Tuning a minibinder against an E2 enzyme

The starting design is a 63-residue minibinder with three helices. Its target is an N-terminal E2 ubiquitin-conjugating enzyme from Pancrustacea.

Target sequence: MSSVGRSMSKLSPSERRLQKELMSLIREPPPGVVVDSDQGENLSLWTINMTGAEGTLYEGEHFTLQFKFSPKYPFDSPEVTFIGPNIPVHPHVYSNGHICLSILTDDWSPALSVQTVCLSIVSMLSSCKEKKRPPDNSFYVKTCNKNPKKTKWWYHDDTV

Starting design: MSRRRLRRIFRRIRRIIRRHFGRRLRRYLERRLEEEEEAIRNGRNEGFSELFFFFLYLLFKFR

The predicted pose of the binder on its target:
């Protein structure tokens, strides 16, 4: 059998990029970052388990991140939130799991990846000197749930 | 960029890594940083790796 019919790829360029990133992350995960064992075949929705780094306020704590990707990824940033029962208490992490981190908004670049975002979040947690919620946590949680895109404008962190 | 400035940048990133990460993640990041430095030294035309931008982010964050 010598048919050279091209295998019909059903994956978009975004999905091909995500497939490569997922396989790389599974094969060579950074310490403390692991794709959830229940990760399905839906490339637009990832679940990643993260362990607080040794020597930090979060040592031994376990967190779960959810990544949602638009069809324009990597030109659109992923939507990244902490989910589940263990949302870290941090000045840039809201109690609903939303994360105030500039690379997820204004500083996103298509050269970044899920791995670099995970490492950036580990870095954010590792640099924490005091566990507290953002000062506007109650207001943000109430308003963000109703207007998620407008909430991005409100909570941009100009310090990063 | 001069070789002298590049060495200073990598030395500063290495110091940040040692100060802000525990042993396992520090060792991982130092290995990956060394790989980036070697790739640049060997003149590879791969463009910037995804971790190169993470290392630049560290410089910005920990000025």
């Amino acid at each position: 059998m010598s048919s050279v019919g091209r295998s019909m790829s059903k994956l978009s360029p975004s999905e091909r990029r995500l497939q490569k990133e997922l396989m790389s992350l599974i094969r060579e995960p950074p310490p403390g970052v692991v794709v959830d064992s229940d990760q399905g075949e839906n490339l637009s929705l990832w679940t990643i388990n993260m362990t607080g780094a040794e020597g930090t306020l979060y040592e031994g704590e376990h967190f779960t991140l959810q990544f949602k990707f638009s069809p324009k990824y990597p030109f659109d940033s992923p939507e990244v939130t902490f989910i589940g029962p263990n949302i870290p208490v941090h000045p840039h992490v809201y109690s609903n799991g939303h994360i105030c981190l500039s690379i997820l908004t204004d500083d996103w670049s298509p050269a970044l990846s899920v791995q670099t975002v995970c490492l950036s979040i580990v870095s954010m947690l590792s640099s924490c000197k005091e566990k507290k919620r953002p000062p506007d946590n109650s207001f943000y949680v109430k308003t963000c749930n109703k207007n998620p895109k407008k909430t991005k404008w409100w909570y941009h962190d100009d310090t990063v | 960029m001069s070789r002298r400035r590049l060495r200073r940048i990598f030395r500063r990133i290495r110091r940040i890594i040692r100060r802000h990460f525990g042993r396992r993640l520090r060792r991982y990041l130092e290995r990956r940083l060394e790989e980036e430095e070697e790739a640049i030294r060997n003149g590879r035309n791969e463009g910037f790796s995804e971790l190169f931008f993470f290392f630049l982010y560290l410089l910005f964050k920990f000025r």

The binder's third helix lies along the target from A111 to S127, a stretch that is largely helical. Its second helix meets the target's P30 and P31 loop, along with Q115 and L119, and F21, in the binder loop just before that helix, touches the target's S123.

All structures and binding changes here are computational predictions, not observations. Each variant is built on the current lead, the best design so far, and compared with it.

1. Problem: The binder's F53, in the third helix, rests against the target's A111 and L112. How would you describe the impact of F53->L on binding? Solution: Negative, the model predicts. No reliable pose emerges, but the smaller leucine may cover this nonpolar loop less well than a ring does.

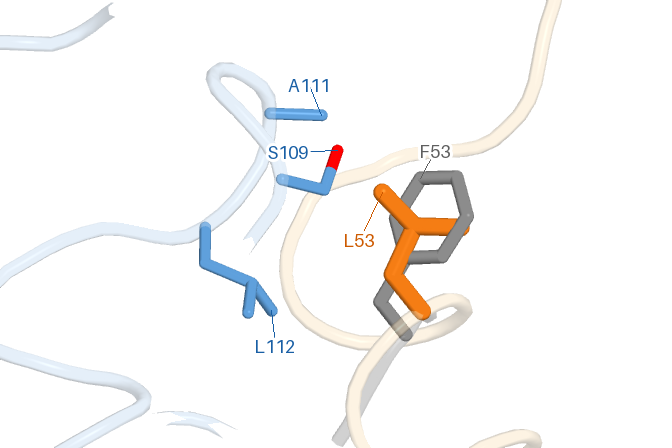
F53->L beside the target's A111 and L112, with the old side chain gray, the new one orange and target residues blue. Dashes in these pictures mark polar contacts in a single prediction; the discussion ignores those that don't recur across predictions.

2. Problem: R24, in the second helix, leans on the target's P31. Would R24->Y bind more weakly or more strongly? Solution: More weakly, by prediction. The variant cannot be placed with confidence, so the cause is unclear; arginine's flexibility or charge may matter.

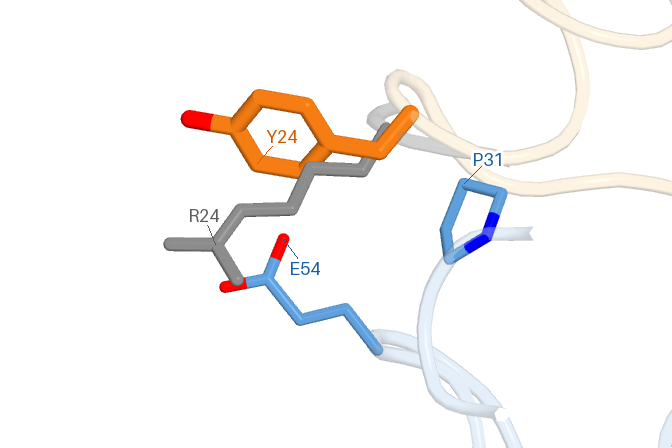
R24->Y with the target's P31 and E54.

3. Problem: The loop residue F21 touches the target's S123. What's the likely effect of F21->L? Solution: A predicted loss in binding, with no dependable pose. A broad, flat ring may suit this spot better than a branched chain.

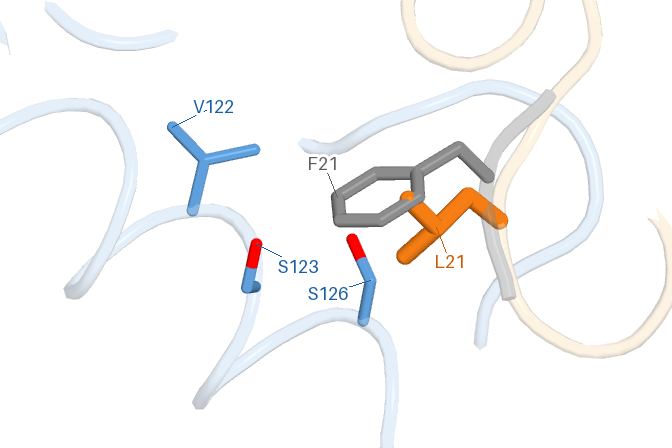
F21->L near the target's V122, S123 and S126.

4. Problem: L33, in the second helix, has no lasting target contact, while K61, in the third, hydrogen-bonds to the target's S127 and the backbone of S123. Is binding preserved with L33->I and K61->F together? Solution: Yes, predicted binding is essentially preserved, and the lead stays. I33 remains off the target, F61 trades the hydrogen bonds for contact with the target's M124, and F21 reaches its S126. The individual effects cannot be separated here.

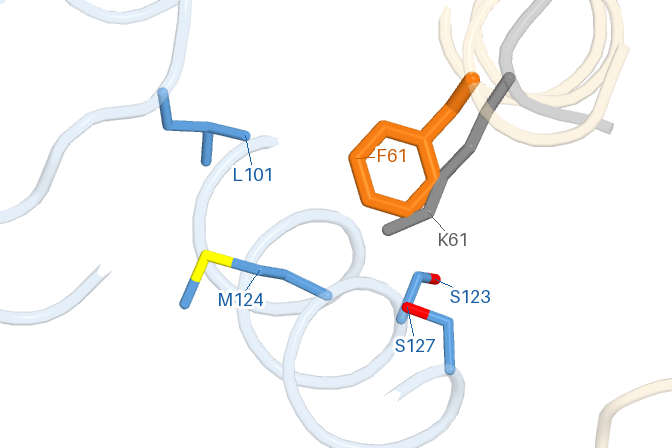
K61->F among the target's L101, S123, M124 and S127.

5. Problem: E50, in the third helix, hydrogen-bonds to the target's S113 and touches T116. Is E50->M predicted to improve on the current lead? Solution: No, they are roughly equal, so E50 stays. Methionine lies against the target's R17 and S113, perhaps making up for the lost hydrogen bond.

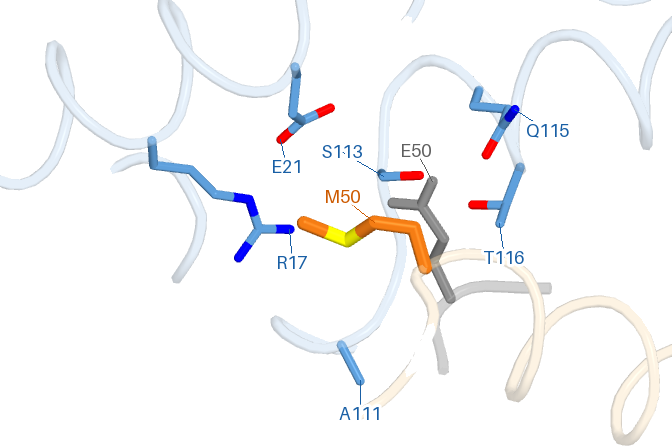
E50->M near the target's R17, S113 and T116.

6. Problem: F54, in the third helix, spans the target's T116, L119, S120 and S123. How would F54->M affect binding? Solution: Negatively, according to the model, which finds no convincing pose. A thin, flexible chain probably cannot replace a ring that covers successive turns of the target helix.

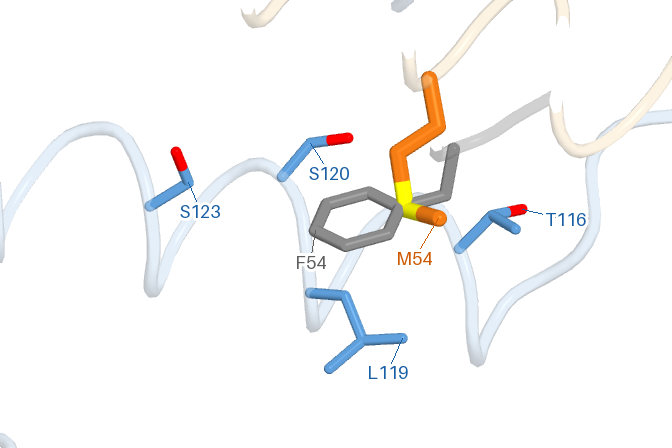
F54->M facing the target's T116, L119, S120 and S123.

7. Problem: K61 still hydrogen-bonds to the target's S123 backbone and S127. Would K61->F alone bind more weakly or more strongly? Solution: More strongly, the model predicts, and it becomes the current lead. The ring settles among the target's L101, S120, S123, M124 and V160. The binder's F21 and F62 also reach the target's S126, and Y57 hydrogen-bonds to its S102. Covering this partly greasy patch seems worth more than lysine's hydrogen bonds. L33->I may have masked the benefit in variant 4, though the contacts don't show how.

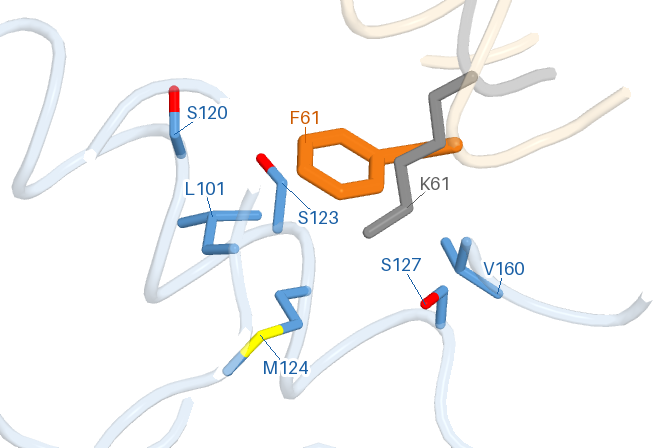
K61->F among the target's L101, S120, S123, M124 and V160.

8. Problem: F61 now covers the patch around the target's L101, M124 and V160. What's the likely effect of F61->S? Solution: A large predicted loss, with no trustworthy pose. Serine is presumably too small and polar to shield those nonpolar side chains.

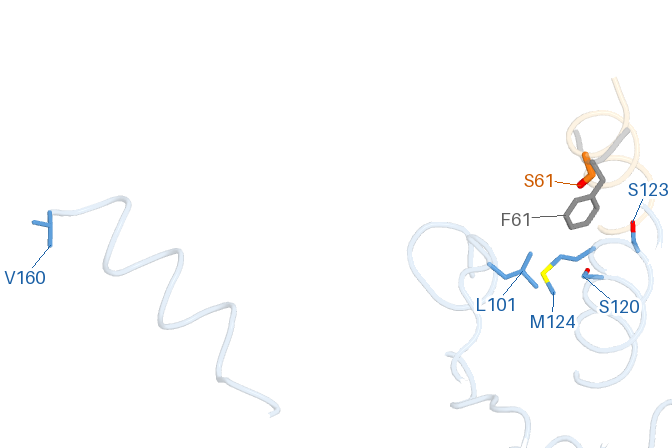
F61->S with the target's L101, M124 and V160.

9. Problem: E50 hydrogen-bonds to the target's S113 and rests on T116. Is binding preserved with E50->D? Solution: Yes, it is computed to be about the same, and E50 stays. Aspartate touches the target's L112 and hydrogen-bonds to S113 and T116, so a shorter acid apparently serves these hydroxyl groups equally well.

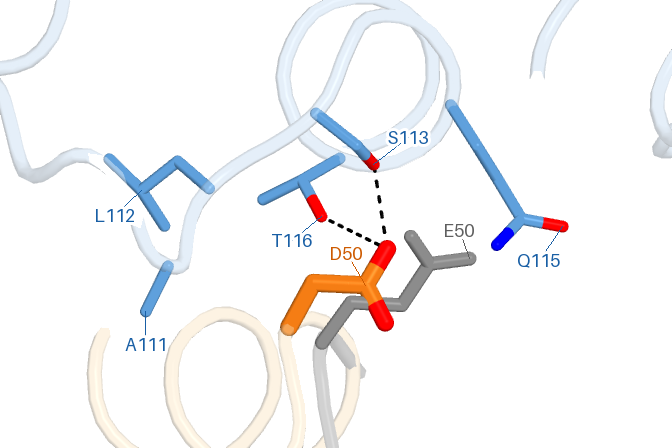
E50->D beside the target's L112, S113 and T116.

10. Problem: E50->Q turns the acid facing the target's S113 and T116 into an amide. Is it predicted to be an improvement? Solution: No, a step backward. Glutamine keeps the hydrogen bond to the target's S113 but touches A111 instead of T116, and the binder's F62 leaves the target's S126. Lost charge alone is an incomplete explanation, since neutral methionine was tolerated on the starting design.

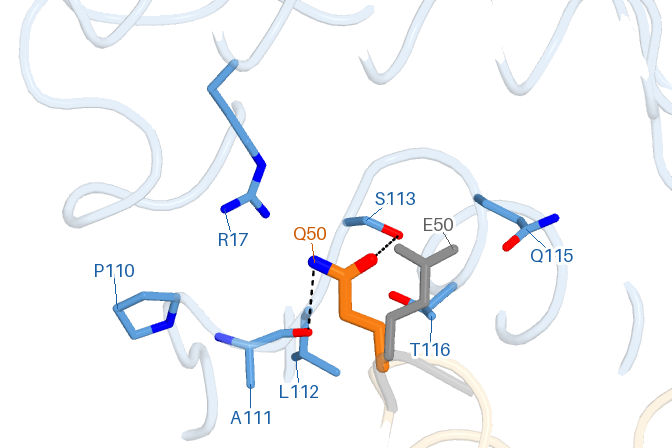
E50->Q near the target's A111, S113 and T116.

11. Problem: G22, in the loop between the first two helices, only grazes the target's E54. How would you describe the impact of G22->L? Solution: Strongly negative in the prediction, with no reliable pose. Glycine can adopt backbone angles that leucine resists, so the change may distort the turn that positions F21.

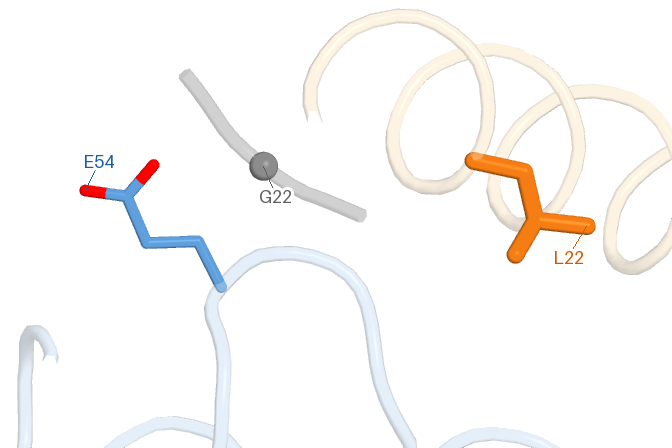
G22->L, overlaid on the earlier design's pose, near the target's E54.

12. Problem: H20, in the first helix, has no lasting target contact, and L51, in the third, just brushes the target's Q115, T116 and L119. Would H20->N with L51->F bind more weakly or more strongly? Solution: More strongly, by prediction, and both changes enter the current lead. N20 stays off the target, while F51 presses against its T116 and L119. A ring closing that gap is a plausible reason, but neither change is tested alone.

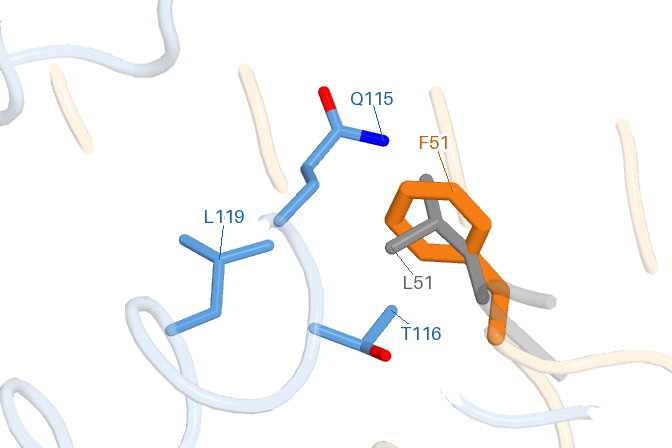
L51->F beside the target's Q115, T116 and L119.

13. Problem: F61 touches the target's L101, S120, S123 and M124, and its backbone hydrogen-bonds to S127. What's the likely effect of F61->L? Solution: A predicted gain, making this the current lead. L61 meets the target's S123, M124, S127 and V160, while the binder's Y57 takes over the target's L101 and S120. Although F51 loses the target's T116 and F62 its S126, leucine seems to keep the patch covered while leaving room for Y57.

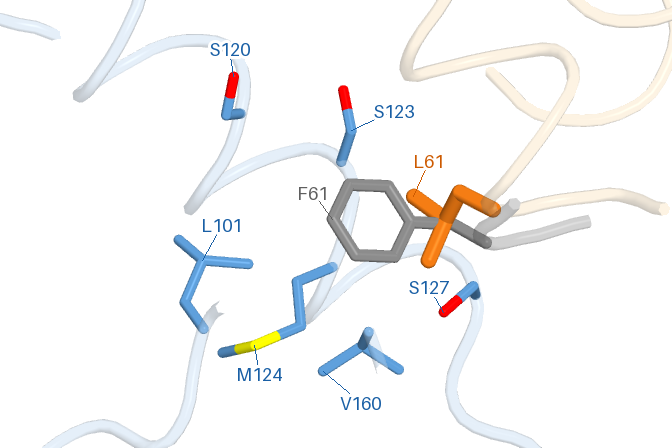
F61->L among the target's L101, S120, S123, M124, S127 and V160.

14. Problem: L25, in the second helix, sits against the target's P31, and F53 against its A111. Is binding preserved with L25->A and F53->M? Solution: No, predicted binding falls sharply, and the pose is uncertain. Both changes trim nonpolar bulk facing target loops, though the loss cannot be assigned to either one.

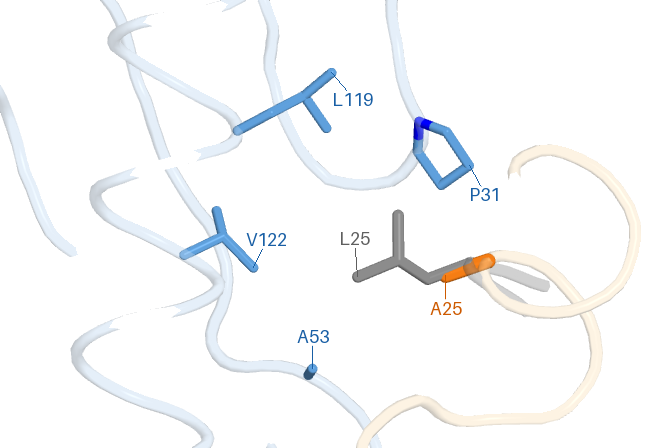
L25->A, overlaid on the earlier design's pose, near the target's P31, L119 and V122.

15. Problem: F21 lies over the target's S123 and S126. Is F21->N predicted to be an improvement? Solution: No, a big step backward. Asparagine only skims the target's E54 and S126. Farther off, the binder's F60 loses the target's T159 and V160, and L61 loses its M124. Together with F21->L, this suggests that the ring helps seat the binder, even though it faces serines.

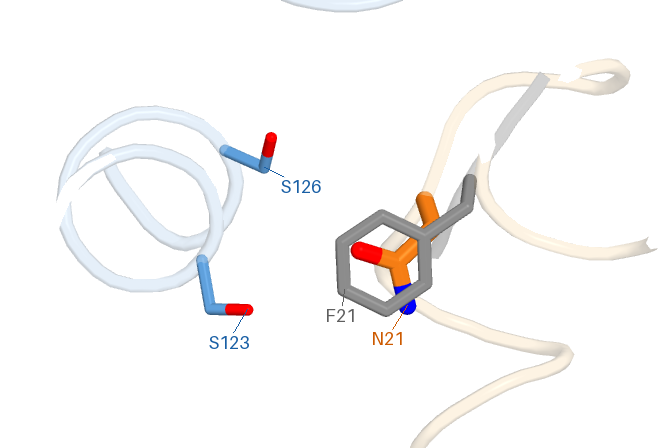
F21->N beside the target's S123 and S126.

16. Problem: E50 hydrogen-bonds to the target's S113 and Q115 and touches T116, while Y57, in the third helix, contacts its L101, S120 and V160. How would E50->H with Y57->W affect binding? Solution: Negatively, the model predicts. H50 shifts to the target's A111, L112 and S113, hydrogen-bonding to the A111 backbone instead, and W57 loses the target's V160. Either larger ring could be the poorer fit.

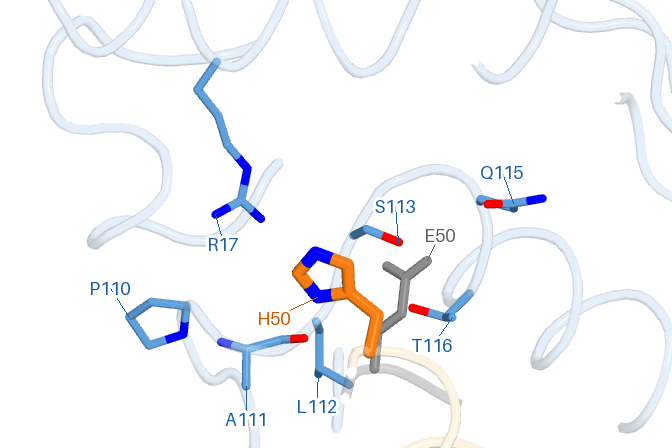
E50->H near the target's A111, L112, S113 and Q115.

17. Problem: E50 hydrogen-bonds to the target's S113 and Q115, and F51 rests on its Q115 and L119. Would E50->K with F51->D bind more weakly or more strongly? Solution: More weakly, by prediction. K50 keeps only the hydrogen bond to the target's Q115, D51 makes no lasting contact, and F60 loses the target's V160. The binder's R32 gains a hydrogen bond to the target's Q115 and F53 reaches its L112, evidently without compensating. An acid is a poor partner for the target's L119, but either change may be responsible.

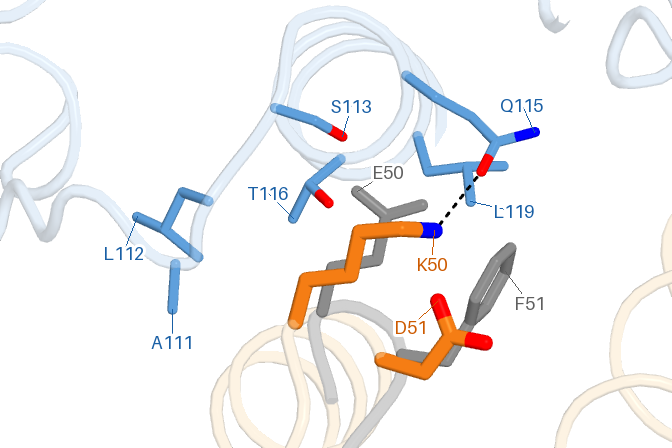
E50->K and F51->D with the target's S113, Q115, T116 and L119.

18. Problem: Y57 contacts the target's L101, S120 and V160. What's the likely effect of Y57->F? Solution: No real change is predicted, so Y57 stays. F57 keeps the target's L101 and S120, although V160 drops away and the binder's F60 loses the target's T159 and V160. The ring appears to matter more than its hydroxyl.

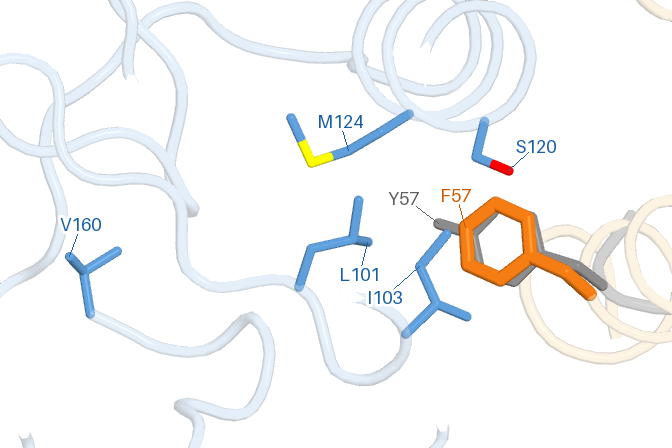
Y57->F beside the target's L101, S120 and V160.

19. Problem: F60, in the third helix, touches the target's terminal T159 and V160, and L61 meets its S123, M124, S127 and V160. Is binding preserved with F60->V and L61->Y? Solution: No, the model predicts a reduction. V60 has no lasting target contact, while Y61 moves onto the target's L101, S120 and S123, and Y57 loses its hold on the first two. The tyrosines may compete for space, though shrinking F60 could also contribute.

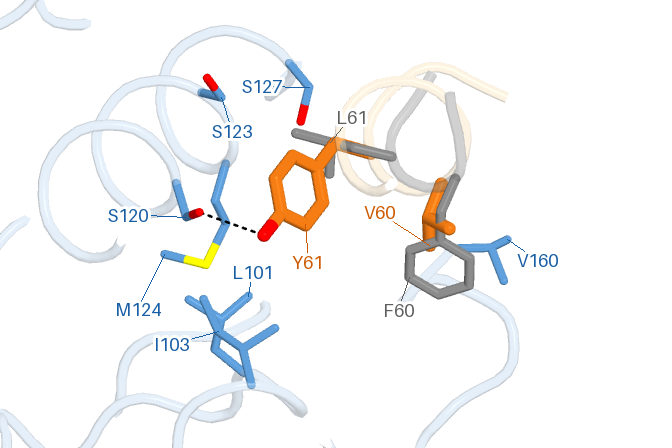
L61->Y and F60->V with the target's L101, S120, S123 and V160.

The best design overall is variant 13, which differs from the start by H20->N, L51->F and K61->L. It is predicted to bind far better, with a confidently modelled interface.

Final design: MSRRRLRRIFRRIRRIIRRNFGRRLRRYLERRLEEEEEAIRNGRNEGFSEFFFFFLYLLFLFR

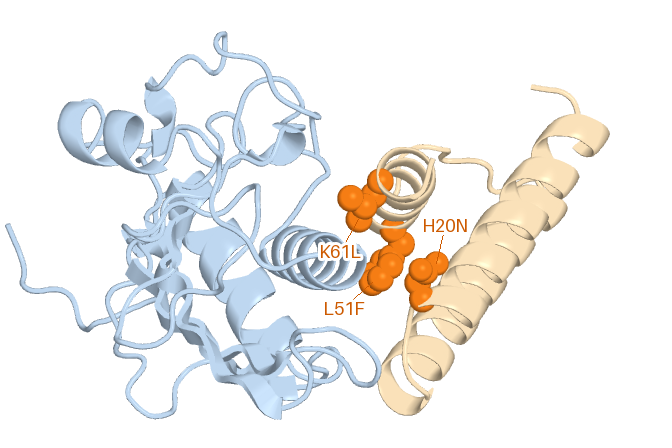
The final complex, with the target pale blue, the binder pale orange and side chains that differ from the start as orange spheres.

What does this target want? The predictions favor broad nonpolar coverage of its helix from Q115 to S127 and the surfaces beside it. Binder positions 21, 53 and 54 prefer phenylalanine to the smaller replacements tried. F51, facing the target's L119, looks useful, though it was only changed alongside other residues. Position 61 favors a sizeable hydrophobic side chain near the target's M124, ideally leucine, next to tyrosine or phenylalanine at 57.

Position 50, by the target's S113, takes glutamate, with aspartate and methionine comparable in earlier leads. In the final model, the binder's L25 and Y28 cover the target's P31, Y28 hydrogen-bonds to its Q115, R32 forms a salt bridge with its E28, and F60 and F62 touch its T159 and S127, respectively.

The predictions argue for keeping G22 and R24, and against small polar residues at 21 or 61, glutamine at 50, and thinning the rings at 21, 53 and 54.